Reshaping a nanobody against an Agathobacter transposase helix-turn-helix domain

The binder covered a patch made of several helices and the loops beside them, where hydrophobic and aromatic side chains sit next to exposed backbone. That patch belongs to a transposase IS30-like HTH domain-containing protein from Agathobacter, and the sequence used may be just one domain of it. All structures and binding effects described here came from computer prediction, and none from the bench.

Target sequence: MYISRKYKTVTYENRCQIQEMLKNNKSITIMEVAEKMKFEYSTIYREIRRGTNEDGVYDAQYAQKQYEISMNNRGRKERVLDKNTAMYKFLRQKLIDECVSPQTALDELKKSGIKTDEQYPSKALLYRMMRRGDFE

Starting nanobody, 118 residues: EVQLVESGGGLVQPGGSLRLSCAASDYTFDEYNMGWYRQAPGKGREFVAAIYINGNTKYADSVKGRFTISRDNSKNTVYLQMNSLRAEDTAVYYCAARYYMSPEPLYWGQGTQVTVSS

Backbone model:
Amino acid sequence: MYISRKYKTVTYENRCQIQEMLKNNKSITIMEVAEKMKFEYSTIYREIRRGTNEDGVYDAQYAQKQYEISMNNRGRKERVLDKNTAMYKFLRQKLIDECVSPQTALDELKKSGIKTDEQYPSKALLYRMMRRGDFE
Amino acid sequence: EVQLVESGGGLVQPGGSLRLSCAASDYTFDEYNMGWYRQAPGKGREFVAAIYINGNTKYADSVKGRFTISRDNSKNTVYLQMNSLRAEDTAVYYCAARYYMSPEPLYWGQGTQVTVSS
């Protein structure tokens, strides 16, 4: 009977082992890697996506860099958009008044030519803002 | 075993557009790197475009800016939007799938003909 789960972090040493497995067996599946490494399938799936470089190849050093970037972003405070900007007002109109999806709103924002001093929000942030009522 | 079925080929005038589709039969479609290759008469098969497991893309220099690859994992489908078509784009276009780290595709579609002719 399993009562608790332990989550393991993929280390750089693990990434090197994954890279070697993939090089040695071009037909190995994500499930097989997960079984051999004793990780959950979803952990290896996310790791392969993280470590896929511009040539479509898993690279342990590239994966490690992407992981480190991700860890820095996770530690940042939850972003809040400035309600007094054209970007916020555009997004509110699309999401609330026109009821388009966050992805559609972002695509239209890109085409709008609206200048902004802020980085465009992610789709995930927009969903969280909608749940929080930030566009009321 | 993965089955890949291309569609959307046809005859088009120079400067025209076509959109190719490739439907996959595999419920693990989202684990594959997907690509398009083409073969003109008397020539070898050449790379056109790829879209990876993480959504990153790569294009042959000859098609950059004119072709766009995309995928919809909910429909197990990869697309190739081809704009500003030229006579030299005439070929049989093949959809291909490969596992991660594999240097070559493991599965190929049967191909769809694209003909660019005035």

Numbering runs sequentially along each chain, with no antibody scheme. In the starting model, CDR1 used E31 to contact target I30 and Y41, and N33 to hydrogen-bond to the target G56 backbone. In CDR2, Y52 lay along the target loop from T52 to G56, I53 and N54 met the helix end around target R49, and K58 formed a salt bridge with target D55. In CDR3, R98 bonded to the backbone of that same D55, while Y100 and M101 rested near target L22 and Y58.

A script chose the changes, all in the binder. Each round was built on and compared with the best design so far, which I call the reference.

Round 1 combined Y52→V with S102→P, and predicted affinity decreased sharply. The model could no longer place the binder with confidence. Y52 had covered target T52, E54, D55 and G56 and hydrogen-bonded to the E54 backbone, whereas S102 only grazed target K26. Valine lacks tyrosine's reach and hydroxyl, and proline could have distorted CDR3, so either may be responsible.

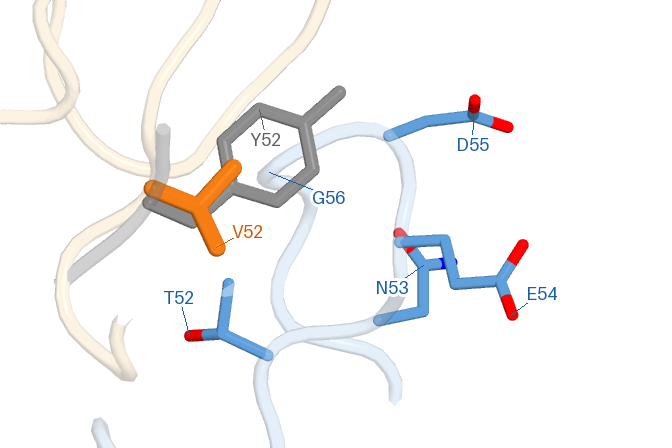
Y52→V beside target T52 to G56, with the old side chain in gray, the new one in orange and the target in blue. Each close-up shows one of several predicted models, with close polar atoms joined by dashes; the text follows the consensus of the predictions, so the two can differ.

Round 2 tried N54→W alone. It scored far below the reference, with no reliable binding position. The asparagine had nestled against target R49 and T52, hydrogen-bonding to both backbones. A small amide suits the exposed backbone at a helix end, and tryptophan was probably too bulky to take its place.

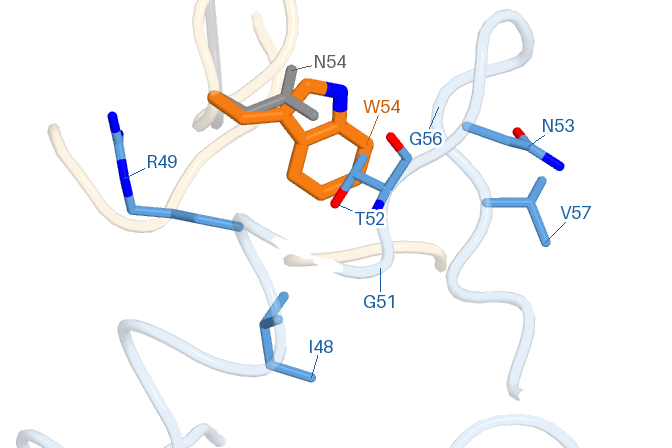
N54→W laid onto the earlier design's pose, near target I48, R49, T52 and N53.

In round 3, D30→N in CDR1 was computed to be favorable, and it became part of the reference. The aspartate had brushed target Y45, and the asparagine brushed both Y41 and Y45. Such light contacts do not explain the gain, though a neutral amide may sit more comfortably than a carboxylate beside these rings.

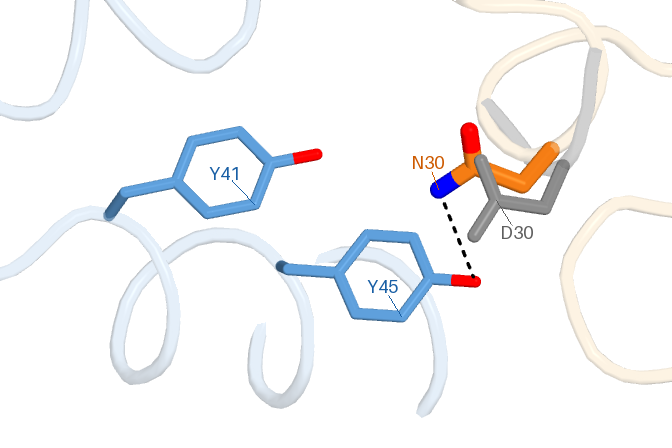
D30→N next to target Y41 and Y45.

Round 4 paired N54→Q with M101→W and scored well below the reference. The longer glutamine still touched target R49 and T52, but its backbone partners shifted from R49 and T52 to T52 and N53. M101 had lain against target L22, K23, V57 and Y58 and made a backbone hydrogen bond to K26, while tryptophan reached only L22 and K26. Binder Y52 also lost its hold on target T52 and E54, which suggests that the disturbance spread.

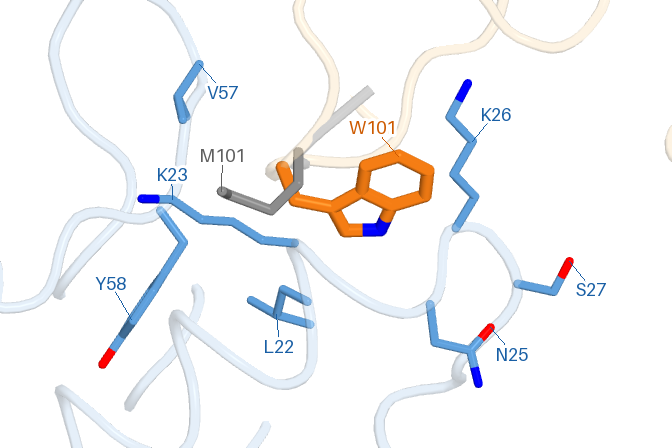
M101→W among target L22, K23, K26, V57 and Y58.

With K58→T and Y100→F in round 5, predicted affinity decreased. Threonine gave up the salt bridge to target D55. Phenylalanine kept the tyrosine's packing against target L22, I30 and I48, but lost the hydrogen bonds to the I28 and Y58 backbones. Elsewhere, binder Y99 gained contacts with target T29 and I30, while N33 lost its bond to target G56. The missing salt bridge is a plausible cause, but was never tested alone.

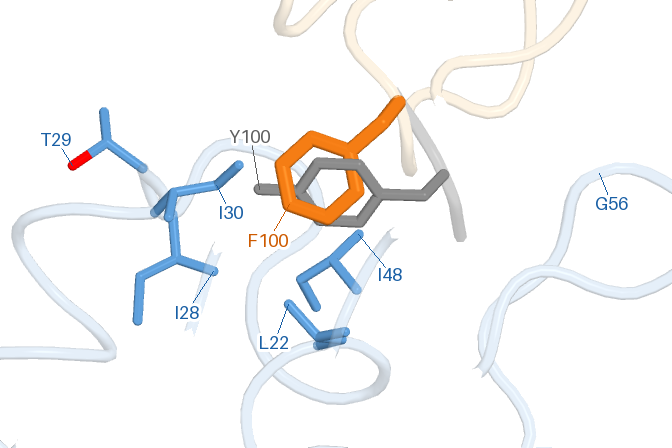
Y100→F near target L22, I28, I30 and I48.

Round 6 brought Y99→R and M101→Y, both in CDR3. The pair scored above the reference and was carried forward. Position 99 moved from target K26 and S27 to S27 and T29, a polar loop that may suit a long, flexible arginine. Y101 retained methionine's contacts with target L22, K23 and V57, though not those with Y58 or K26. The contacts reveal no obvious source for the gain, and neither change can claim it alone.

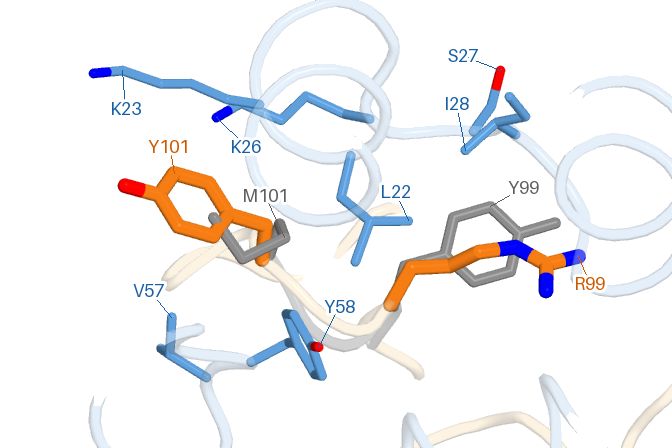
M101→Y and Y99→R beside target L22, K23, K26, S27 and V57.

Round 7 tested Y100→S, which left predicted affinity essentially unchanged, so the reference stayed. Serine gave up the ring's contacts with target L22, I30 and I48 and settled against target T52. The backbone-to-backbone hydrogen bond with target Y58 survived. Apparently the large ring was dispensable, and the main chain may matter more here.

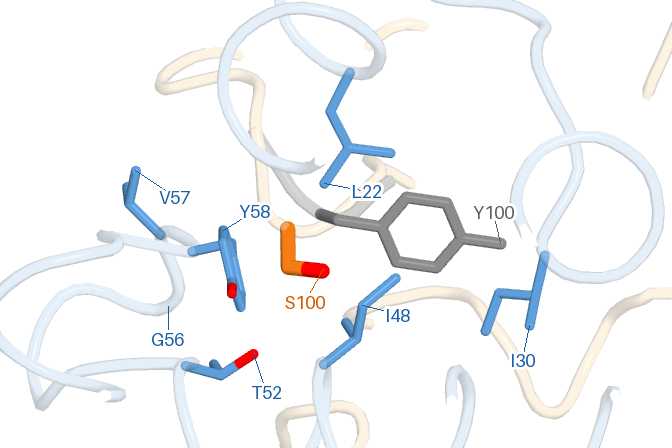
Y100→S amid target L22, I30, I48, T52 and Y58.

For round 8 the changes were I53→Y and L106→I, computed to be strongly unfavorable. No trustworthy complex emerged. I53 had fitted among target Y45, I48, R49 and T52, with its backbone bonded to R49, while L106 in CDR3 leaned on target K26. Crowding a tyrosine into the isoleucine's niche seems the likelier problem, although the two were not separated.

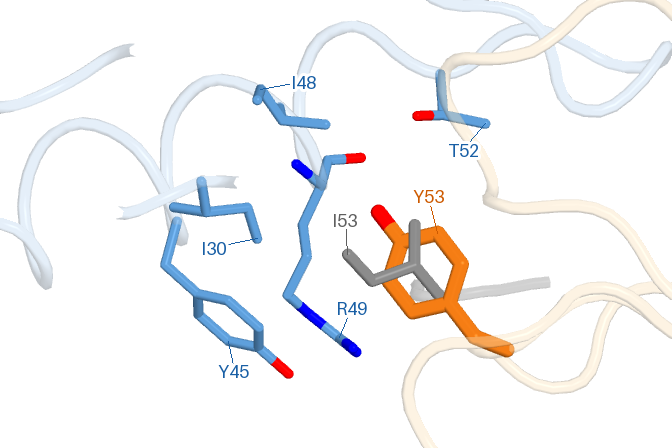
I53→Y facing target Y45, I48, R49 and T52.

Round 9 made E31→K and Y101→W, and predicted affinity fell steeply. Glutamate had packed against target I30 and hydrogen-bonded to its backbone and to Y41. Lysine kept only the Y41 bond, as one might expect if the backbone site needs an acceptor. Tryptophan at 101 again touched target L22 and K26, leaving K23 and V57. Both designs with W101 fared badly in the predictions, but each carried a second change.

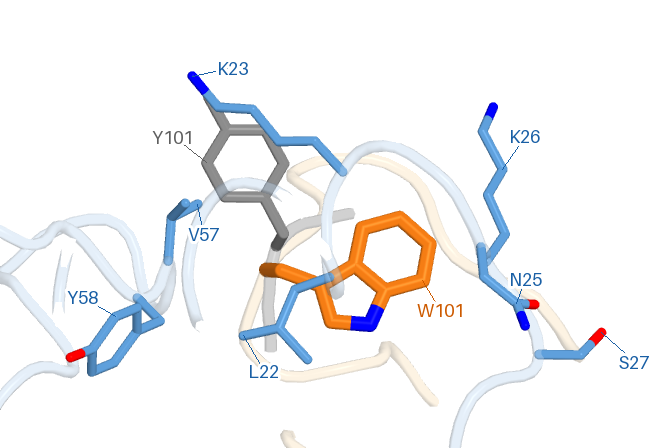
Y101→W near target L22, K23, K26 and V57.

Round 10 joined Y100→S with P103→G. This design scored above the reference and replaced it. Serine traded the ring's hydrophobic contacts for a hydrogen bond to target T52 and packing against Y58, keeping the backbone bond to Y58. Binder R99 picked up target I28, Y101 shifted from target L22 to K26, and Y52 and N54 stopped packing against target T52. Neither proline nor glycine at 103 held a steady contact. Since Y100→S alone had been neutral, the glycine made the difference in this background, perhaps by letting CDR3 relax into a better fit.

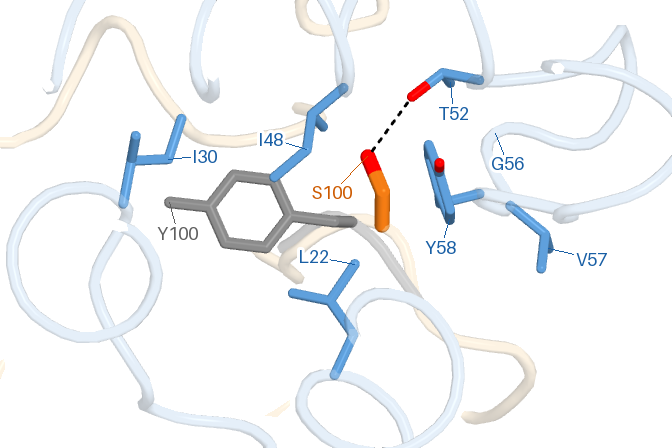
Y100→S with target L22, I30, I48, T52 and Y58 around it.

In round 11, N30→T with N54→S was computed to be unfavorable. N30, which by now hydrogen-bonded to target Y41, gave way to a threonine resting on Y45. Serine at 54 had only a backbone hydrogen bond to target R49, without the asparagine's packing there or its bond to T52. It may simply be too short to span the helix end, though the loss at 30 could also have contributed.

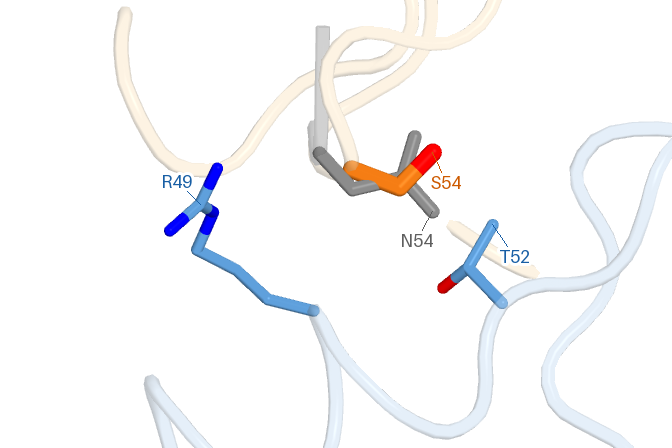
N54→S beside target R49 and T52.

Round 12 used N54→I and S100→T, and scored below the reference. Isoleucine still touched target R49, but its side chain cannot hydrogen-bond, and the links to the R49 and T52 backbones disappeared. Threonine kept only the backbone bond to target Y58. Binder N30 and E31 lost their bonds to target Y41, and Y52 its bond to target E54, while N33 and N56 made new contacts with the target loop.

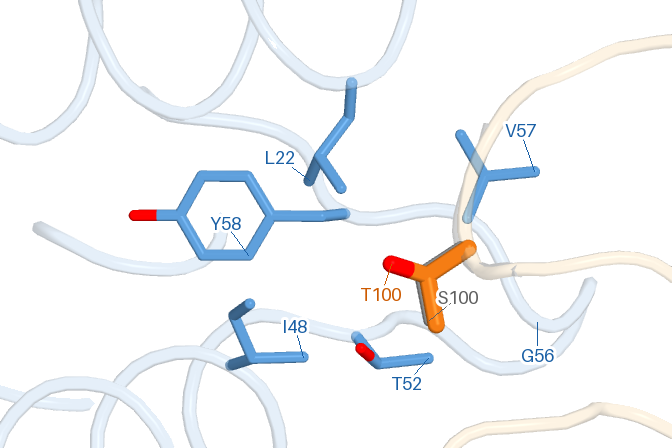
S100→T near target I48, T52 and Y58.

Round 13 combined S100→T with L106→M. Predicted affinity held about level, and the reference was kept. Threonine preserved the backbone bond to target Y58, lost the bond to T52 and touched I48, which binder I53 no longer did. Methionine stayed on target K26 but left S27. Threonine's apparent tolerance here points toward N54→I as the main cost in round 12.

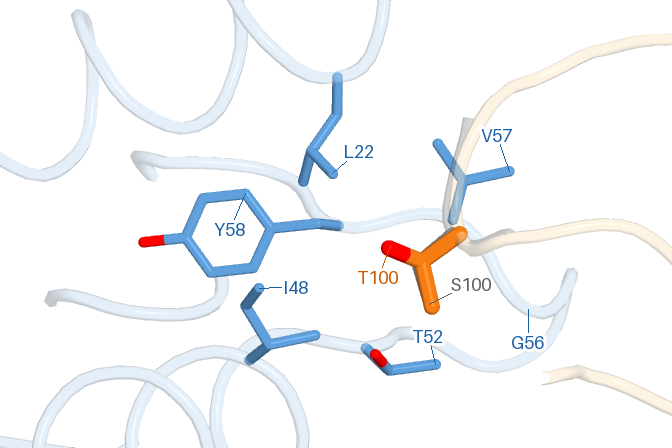
S100→T alongside target I48, T52, V57 and Y58.

Round 14 introduced Y52→L and I53→E, which together scored far below the reference and left the binder's position uncertain. Leucine could not supply the tyrosine's hydrogen bond to the target E54 backbone. Glutamate would put a charge where isoleucine had met target Y45 and I48, a burial cost that nearby R49 may not repay.

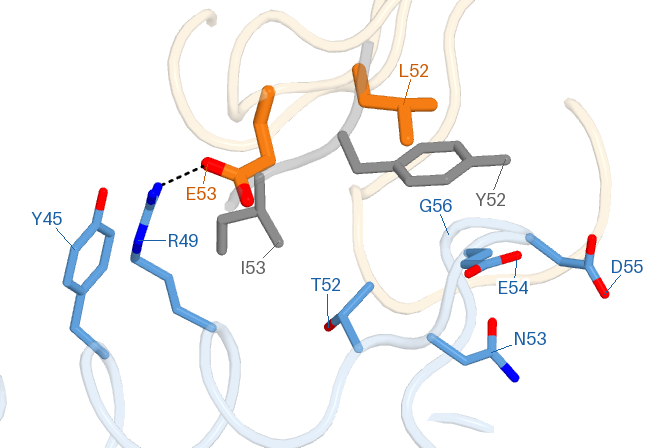
I53→E and Y52→L near target Y45, R49, T52 and E54 to G56.

In round 15, I53→E with S100→L was computed to be highly unfavorable, again without a dependable complex. Besides replacing the hydrophobic side chain at 53, it removed the serine hydroxyl that bonded to target T52. Position 100 had accommodated even tyrosine, so I suspect the glutamate more than the leucine.

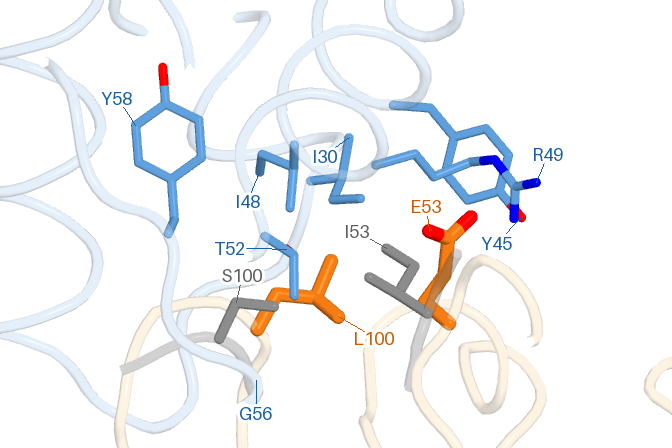
S100→L and I53→E laid onto the earlier design's pose, near target Y45, I48, R49, T52 and Y58.

Round 16 tried Y52→S and L106→Y, and predicted affinity decreased. Serine merely skimmed target T52, losing the tyrosine's coverage of E54, D55 and G56 and its bond to the E54 backbone. Tyrosine at 106 touched target K26 but not S27, and binder N33 gained packing against target G56. As with valine and leucine, the smaller residue at 52 probably could not span the loop.

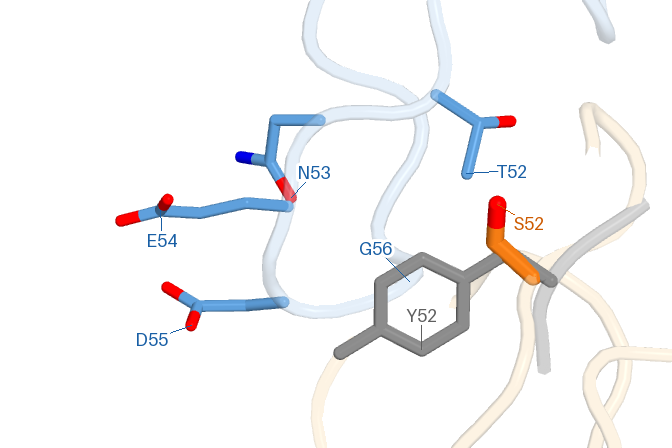
Y52→S beside target T52 to G56.

The best design overall came from round 10 and carried D30→N, Y99→R, Y100→S, M101→Y and P103→G. It scored far above the starting nanobody, with a confidently predicted interface.

Final sequence: EVQLVESGGGLVQPGGSLRLSCAASDYTFNEYNMGWYRQAPGKGREFVAAIYINGNTKYADSVKGRFTISRDNSKNTVYLQMNSLRAEDTAVYYCAARRSYSGEPLYWGQGTQVTVSS

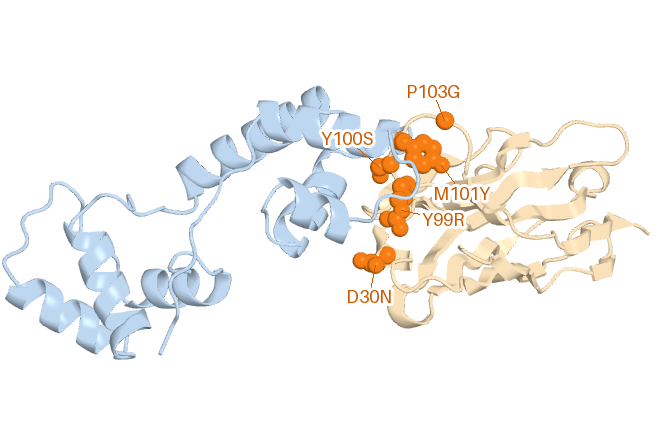
The final complex, with the target in pale blue, the binder in pale orange and the side chains that differ from the start as orange spheres.

For this target, the predictions favor keeping the CDR2 core: a tyrosine at 52 to cover the target's E54 to G56 loop, a compact hydrophobic isoleucine at 53 against target Y45 and I48, and asparagine at 54 for the backbone of target R49 and T52. Binder K58 pairs with target D55, while N33 and R98 bond to that loop's backbone. In CDR1, they favor a neutral amide at 30 and glutamate at 31, facing target Y41 and I30. In CDR3, they favor R99 along target S27 to T29 together with Y101 by target K26, plus a small polar residue at 100, bonded through its backbone to target Y58 and combined with glycine at 103.

The clearest thing to avoid is bulk at 54. The predictions also weigh against other replacements there, smaller residues at 52, charge or a large ring at 53, lysine at 31, losing K58 and tryptophan at 101, although each of these was seen only alongside another change.